Mutating a nanobody against glycine cleavage system H protein

The target is glycine cleavage system H protein: MTKSAEELTFLDNIHYYKEHTWAMVEGNQLKIGITDFAQDNLGNIIFVELPNAGESFDKGEEFGQAESAKTVSALYMPISGEIIDVNNQLEDAPQNVNEDPYGTGWMIIVKPNNISEVSELLTKEEYINLINQ

The starting nanobody, numbered sequentially rather than by an antibody scheme, is: QVQLQESGGGLVQAGGSLRLSCAASGSISGINAMGWYRQAPGKQRELVAAIRSRGGTYYANSVKGRFTISRDNAANTVYLQMNSLKPEDTAVYYCNVIRFIGFLNKDSYWGQGTQVTVSS

Every structure here, and every judgement that a mutation strengthens, weakens or preserves binding, is computed rather than measured.

Would R54Y, in the binder's CDR2, make a stronger or a weaker candidate for binding? Weaker, the prediction says. In the starting design, R54 lies against target E49 and P51 and forms a salt bridge with E55. Tyrosine has no positive charge to offer E55, which may explain the loss. The variant cannot be placed reliably on the target, so its own contacts are unknown.

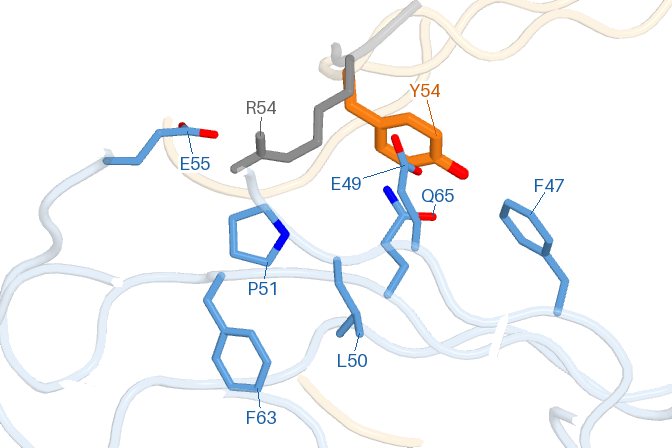
R54Y laid onto the earlier design's pose, with the old side chain gray, the new one orange and target residues, including E49, P51 and E55, blue. Throughout, dashed lines are the polar contacts of just the one model drawn; the discussion ignores those that don't recur across predictions.

Is N32S, in CDR1, affinity-enhancing, affinity-reducing or affinity-neutral? Affinity-neutral, as modelled. Binder N32 hydrogen-bonds to target E62 and Q65. The shorter serine keeps the bond to E62 but not to Q65, while binder F100 gains a contact with target S73. A small polar side chain seems adequate here, but it brings no advantage, and N32 stays.

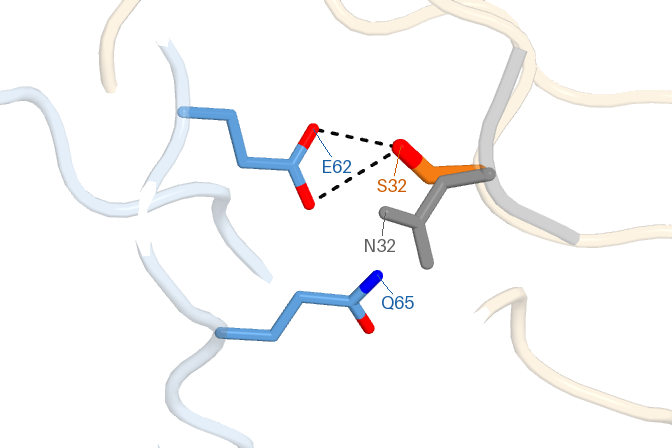
N32S beside target E62 and Q65.

Is G30A in CDR1, together with F100W in CDR3, an upgrade over the best design so far? No, it is a predicted downgrade. Binder G30 has no steady contact with the target, whereas F100 rests on target Q65, V72 and A74. The variant has no dependable pose. Tryptophan may be too bulky for that patch, but alanine could also restrict the CDR1 backbone, and this trial cannot separate the effects.

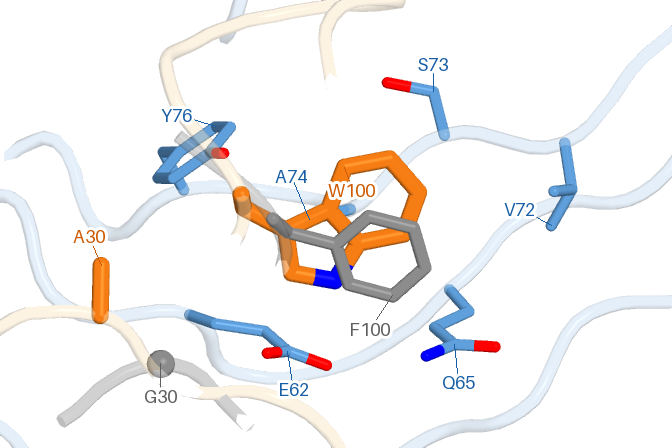
F100W and G30A, with target residues including Q65, V72 and A74.

Does the variant with N32L in CDR1 and F103S in CDR3 bind less well than the best design so far? Yes, it is expected to. Binder F103 nestles against target H20, A38, L42 and S73, and its backbone hydrogen-bonds to E19. Serine removes the aromatic ring, while leucine at binder position 32 cannot reproduce the side-chain hydrogen bonds of asparagine. Either loss could explain why no convincing complex emerges.

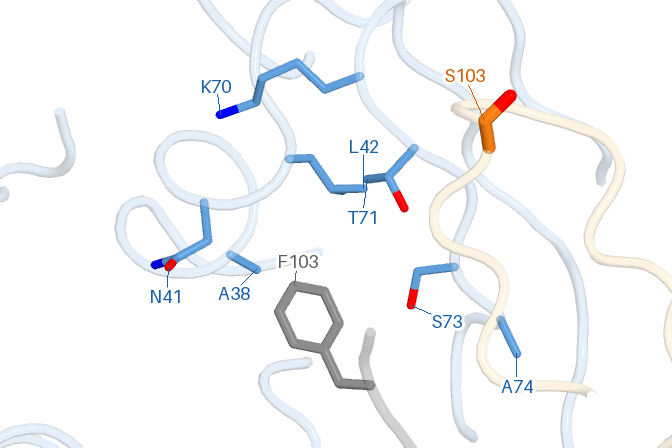
F103S laid onto the earlier design's pose, near target A38, N41, L42 and S73.

Would F100Y with F103Y, both in CDR3, give a stronger or a weaker candidate? Weaker, by the computation. Each mutation merely adds a hydroxyl to a ring, one lying by target V72 and A74, the other by A38 and L42. Burying a hydroxyl without a hydrogen-bond partner is costly, so these nonpolar surroundings may disfavor tyrosine. The variant's placement is uncertain, however, and neither mutation can be blamed alone.

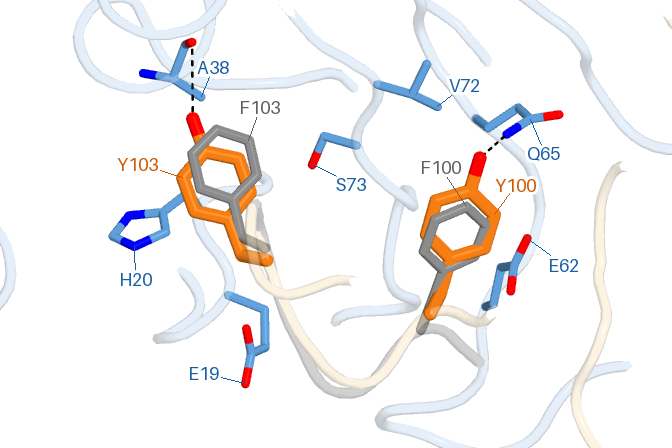
F103Y and F100Y, with target residues including H20, A38, Q65 and V72.

How should the CDR3 pair G102Y and F103Q be categorised? It is predicted to be affinity-reducing. Binder G102 hydrogen-bonds through its backbone to target Y76, and tyrosine may hinder a loop shape that glycine allows. Glutamine, meanwhile, puts a polar amide where the F103 ring meets target A38 and L42. With simultaneous changes and no trustworthy pose, both explanations remain open.

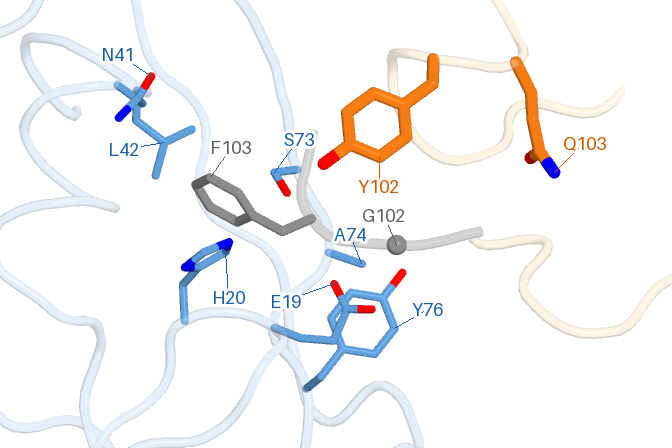
F103Q and G102Y laid onto the earlier design's pose, near target H20, L42 and Y76.

Is L104F with K106D, both in CDR3, an upgrade for binding? No, it is modelled as a downgrade. Binder L104 fits against target N41, L42 and S73, with a backbone hydrogen bond to S73, while K106 only grazes T71 and V72. The variant finds no clear position on the target. The ring may crowd the leucine's site, or the charge reversal may be unwelcome near this acidic protein.

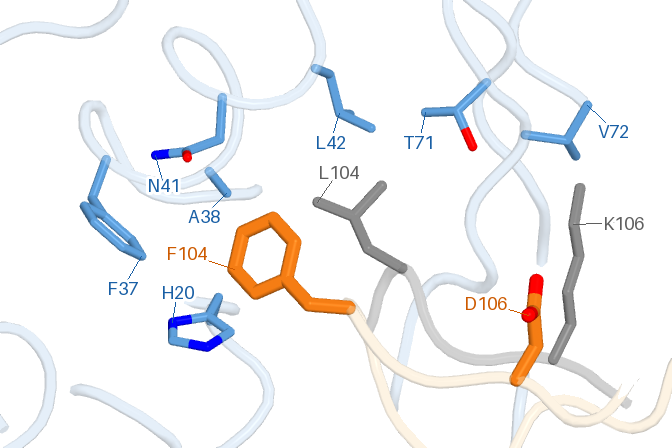
L104F and K106D, with target residues including N41, L42, T71 and V72.

Does the CDR2 variant R52F bind less well than the best design so far? No, it is predicted to bind about as well. Binder R52 leans on target F47 and forms a salt bridge with E67. Phenylalanine gives up the bridge but spreads across F47, E49 and Q65. Binder G56 gains a backbone hydrogen bond to target E49, and binder Y58 settles against target I46 and F47, while binder R54 and L104 lose packing with target E49 and S73, respectively. The gains and losses appear to cancel, and R52 stays.

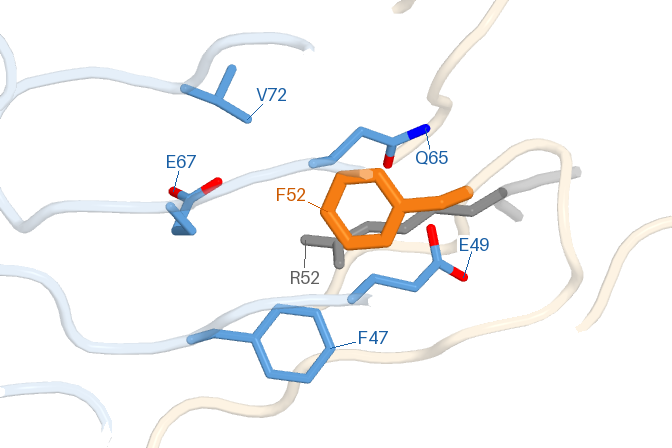
R52F among target F47, E49, Q65, E67 and V72.

Would L104Y, in CDR3, be a stronger or a weaker candidate? It is computed to be weaker. Here the leucine that meets target N41, L42 and S73 changes alone, and that is enough to leave the pose unresolved. Together with the earlier trial containing L104F, this suggests that the site suits a branched aliphatic side chain better than a larger, flat ring.

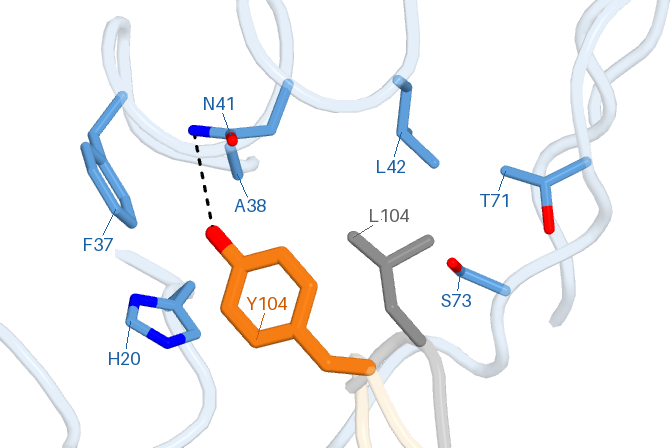
L104Y, with target residues including N41, L42 and S73.

Does R54Q, in CDR2, enhance, reduce or preserve affinity? It reduces predicted affinity. Glutamine is flexible and polar, but it is shorter than arginine and cannot form the salt bridge to target E55. Like tyrosine, it yields no reliable complex. Since these very different neutral replacements both fare worse, arginine's charge and reach probably matter.

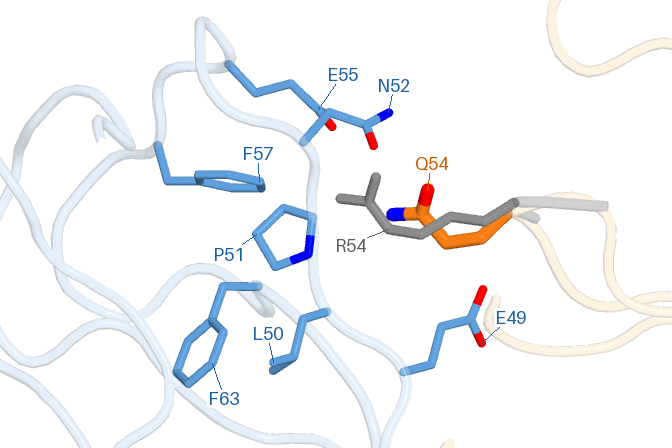
R54Q laid onto the earlier design's pose, near target E49, P51 and E55.

Is K106S, in CDR3, an upgrade over the best design so far? No, the prediction is a downgrade. The lysine's faint contact with target T71 and V72 does not explain why the serine variant cannot be placed with confidence. Both K106S and the earlier K106D remove a positive charge, so longer-range attraction to the acidic target is one possibility. The starting design remains the best so far.

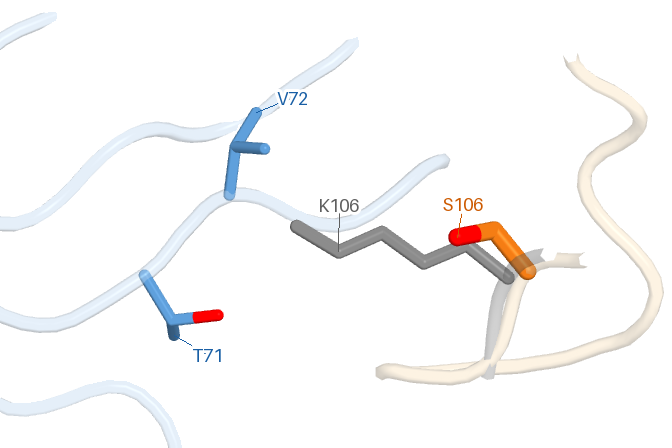
K106S beside target T71 and V72.

Does the CDR2 variant R52Y bind less well than the best design so far? No, it is predicted to bind far better. Like phenylalanine, tyrosine covers target F47, E49 and Q65, but it also hydrogen-bonds to E67, arginine's former partner. Elsewhere, binder framework residue L47 comes against target E67, binder S53 hydrogen-bonds to target Q65, and the binder G56 backbone bonds to target E49. Because phenylalanine only breaks even, the hydroxyl probably makes the difference, allowing ring packing while still giving E67 a polar partner. R52Y is carried forward.

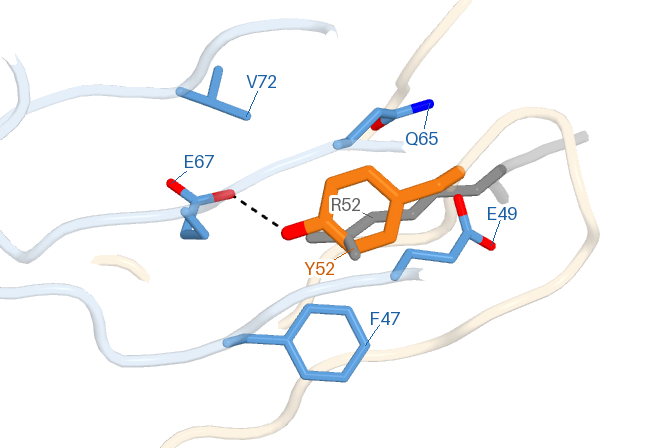
R52Y among target F47, E49, Q65, E67 and V72.

Would adding Y58R, in CDR2, make a stronger or a weaker candidate? Weaker, as modelled. Binder Y58 lies on target I46 and F47, and arginine leaves that hydrophobic patch to contact E67 and form a salt bridge with it. Binder L47 loses its contact with E67, and binder S53 its hydrogen bond to target Q65. The new bridge apparently does not repay these losses, so Y58 stays.

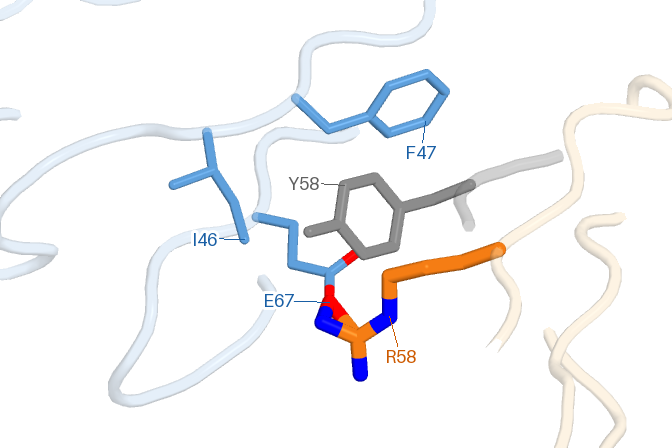
Y58R with target I46, F47 and E67.

Is I101L, in CDR3, affinity-enhancing, affinity-reducing or affinity-neutral? It is computed to be neutral. Isoleucine and leucine are similar in size and hydrophobicity, and each only brushes target Y76. Moving a branch on so lightly engaged a side chain probably changes little, and I101 is kept.

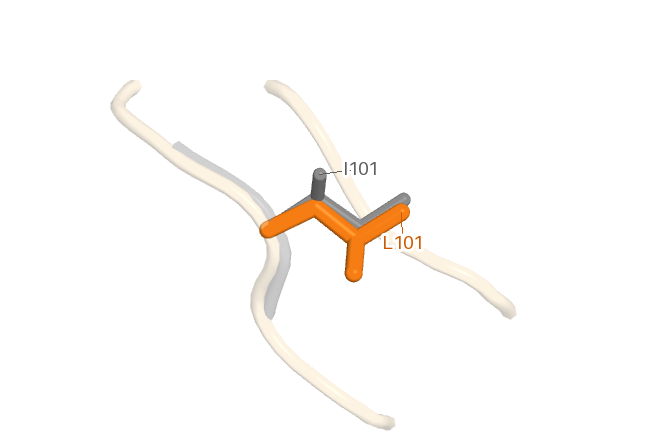
I101L, with no target residue close enough to be drawn.

Is A33R in CDR1, together with F100L in CDR3, an upgrade over the best design so far? Yes, it is a large predicted upgrade. Binder A33 scarcely reaches target Q65, whereas arginine forms a salt bridge with E67. Binder L100 keeps phenylalanine's contacts with target Q65, V72, S73 and A74, though not E62.

The neighbours adjust too. Binder N32 gains a backbone hydrogen bond to target Q65, and binder Y52 and I98 gain packing against target E67 and V72, respectively. Binder F103 loses its backbone bond to target E19 and its contact with S73, and binder K106 stops packing against target V72. The added charge may help, as may the smaller side chain at position 100, but neither is tested alone. Both mutations are carried forward.

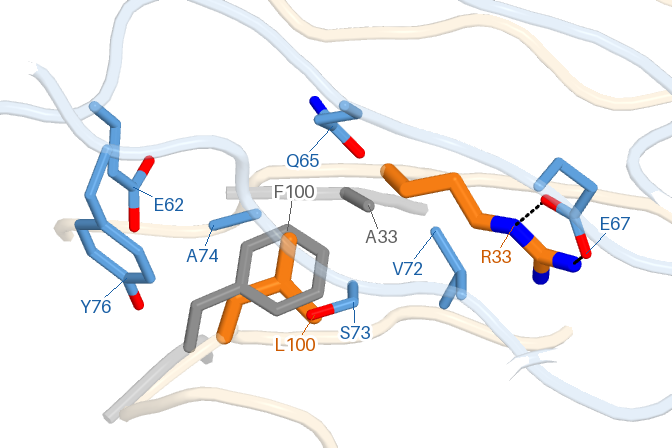
F100L and A33R, with target residues including Q65, E67, V72 and A74.

Does the CDR3 variant N105D bind less well than the best design so far? No, it is expected to bind about as well. Neither asparagine nor aspartate makes a lasting contact with the target, which may be why a negative charge is tolerated here. The mutation is not adopted.

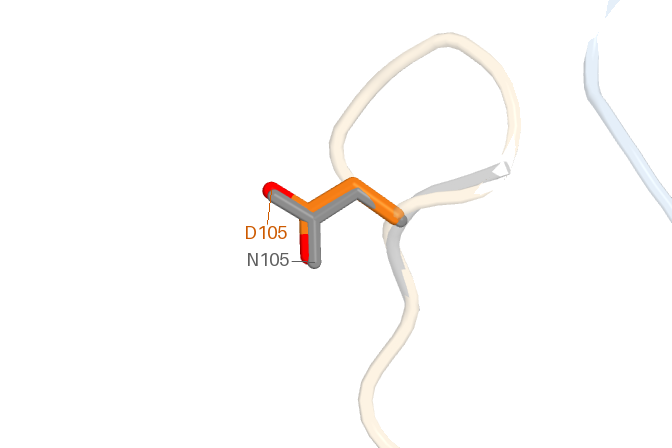
N105D, with no target residue near enough to be shown.

Would N32D, in CDR1, make a stronger or a weaker candidate? Neither; it is predicted to be about equivalent. Binder N32 hydrogen-bonds to target E62, and aspartate replaces that bond with a close approach of like charges. The backbone bond to target Q65 persists, but the contacts do not explain why the repulsion costs so little. As with N32S, the exact side chain seems to be of limited importance, and N32 stays.

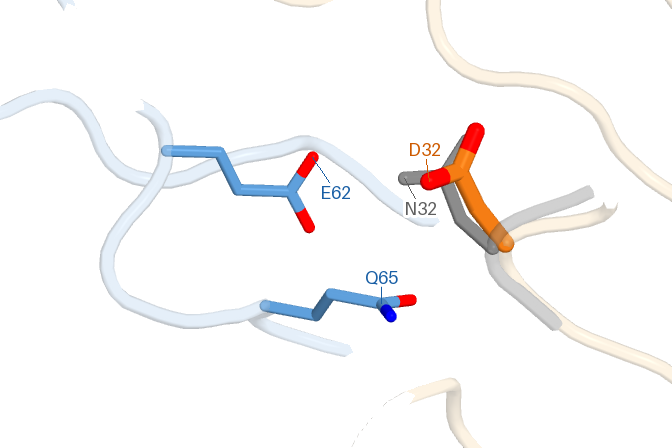
N32D beside target E62 and Q65.

The best design overall carries A33R, R52Y and F100L, has a confidently modelled interface and is predicted to bind far better than the start: QVQLQESGGGLVQAGGSLRLSCAASGSISGINRMGWYRQAPGKQRELVAAIYSRGGTYYANSVKGRFTISRDNAANTVYLQMNSLKPEDTAVYYCNVIRLIGFLNKDSYWGQGTQVTVSS

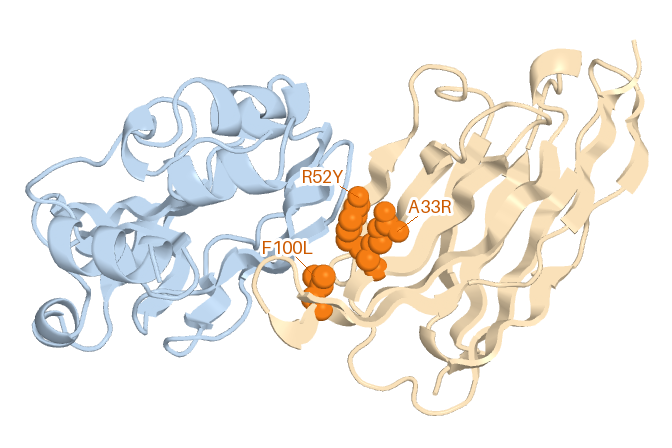
The whole final complex, with the target pale blue, the binder pale orange and the side chains changed by A33R, R52Y and F100L as orange spheres.

Along the target's strands, the predictions favor aromatic packing combined with partners for the glutamates. The clearest case is tyrosine at binder position 52, which covers target F47, E49 and Q65 while hydrogen-bonding to E67. They also favor arginine at 54 for target E55 and tyrosine at 58 for target I46 and F47. Arginine at 33, facing target E67, and leucine at 100, on target V72 and A74, are favored as a pair.

In CDR3, the favored design keeps F103 and L104 against the target's helical surface around N41 and L42, G102 with its backbone bond to target Y76, and K106, which ends up hydrogen-bonded to target T71. The evidence for G102 and F103 comes only from combined mutations. Binder positions 32, 101 and 105 tolerate modest changes without predicted gain.

The predictions argue against removing the positive charge at binder positions 54 or 106, placing an aromatic ring at 104, or trading the hydrophobic packing at 58 for a salt bridge. More tentatively, they also disfavor a bulkier ring at 100 and a more polar side chain at 103.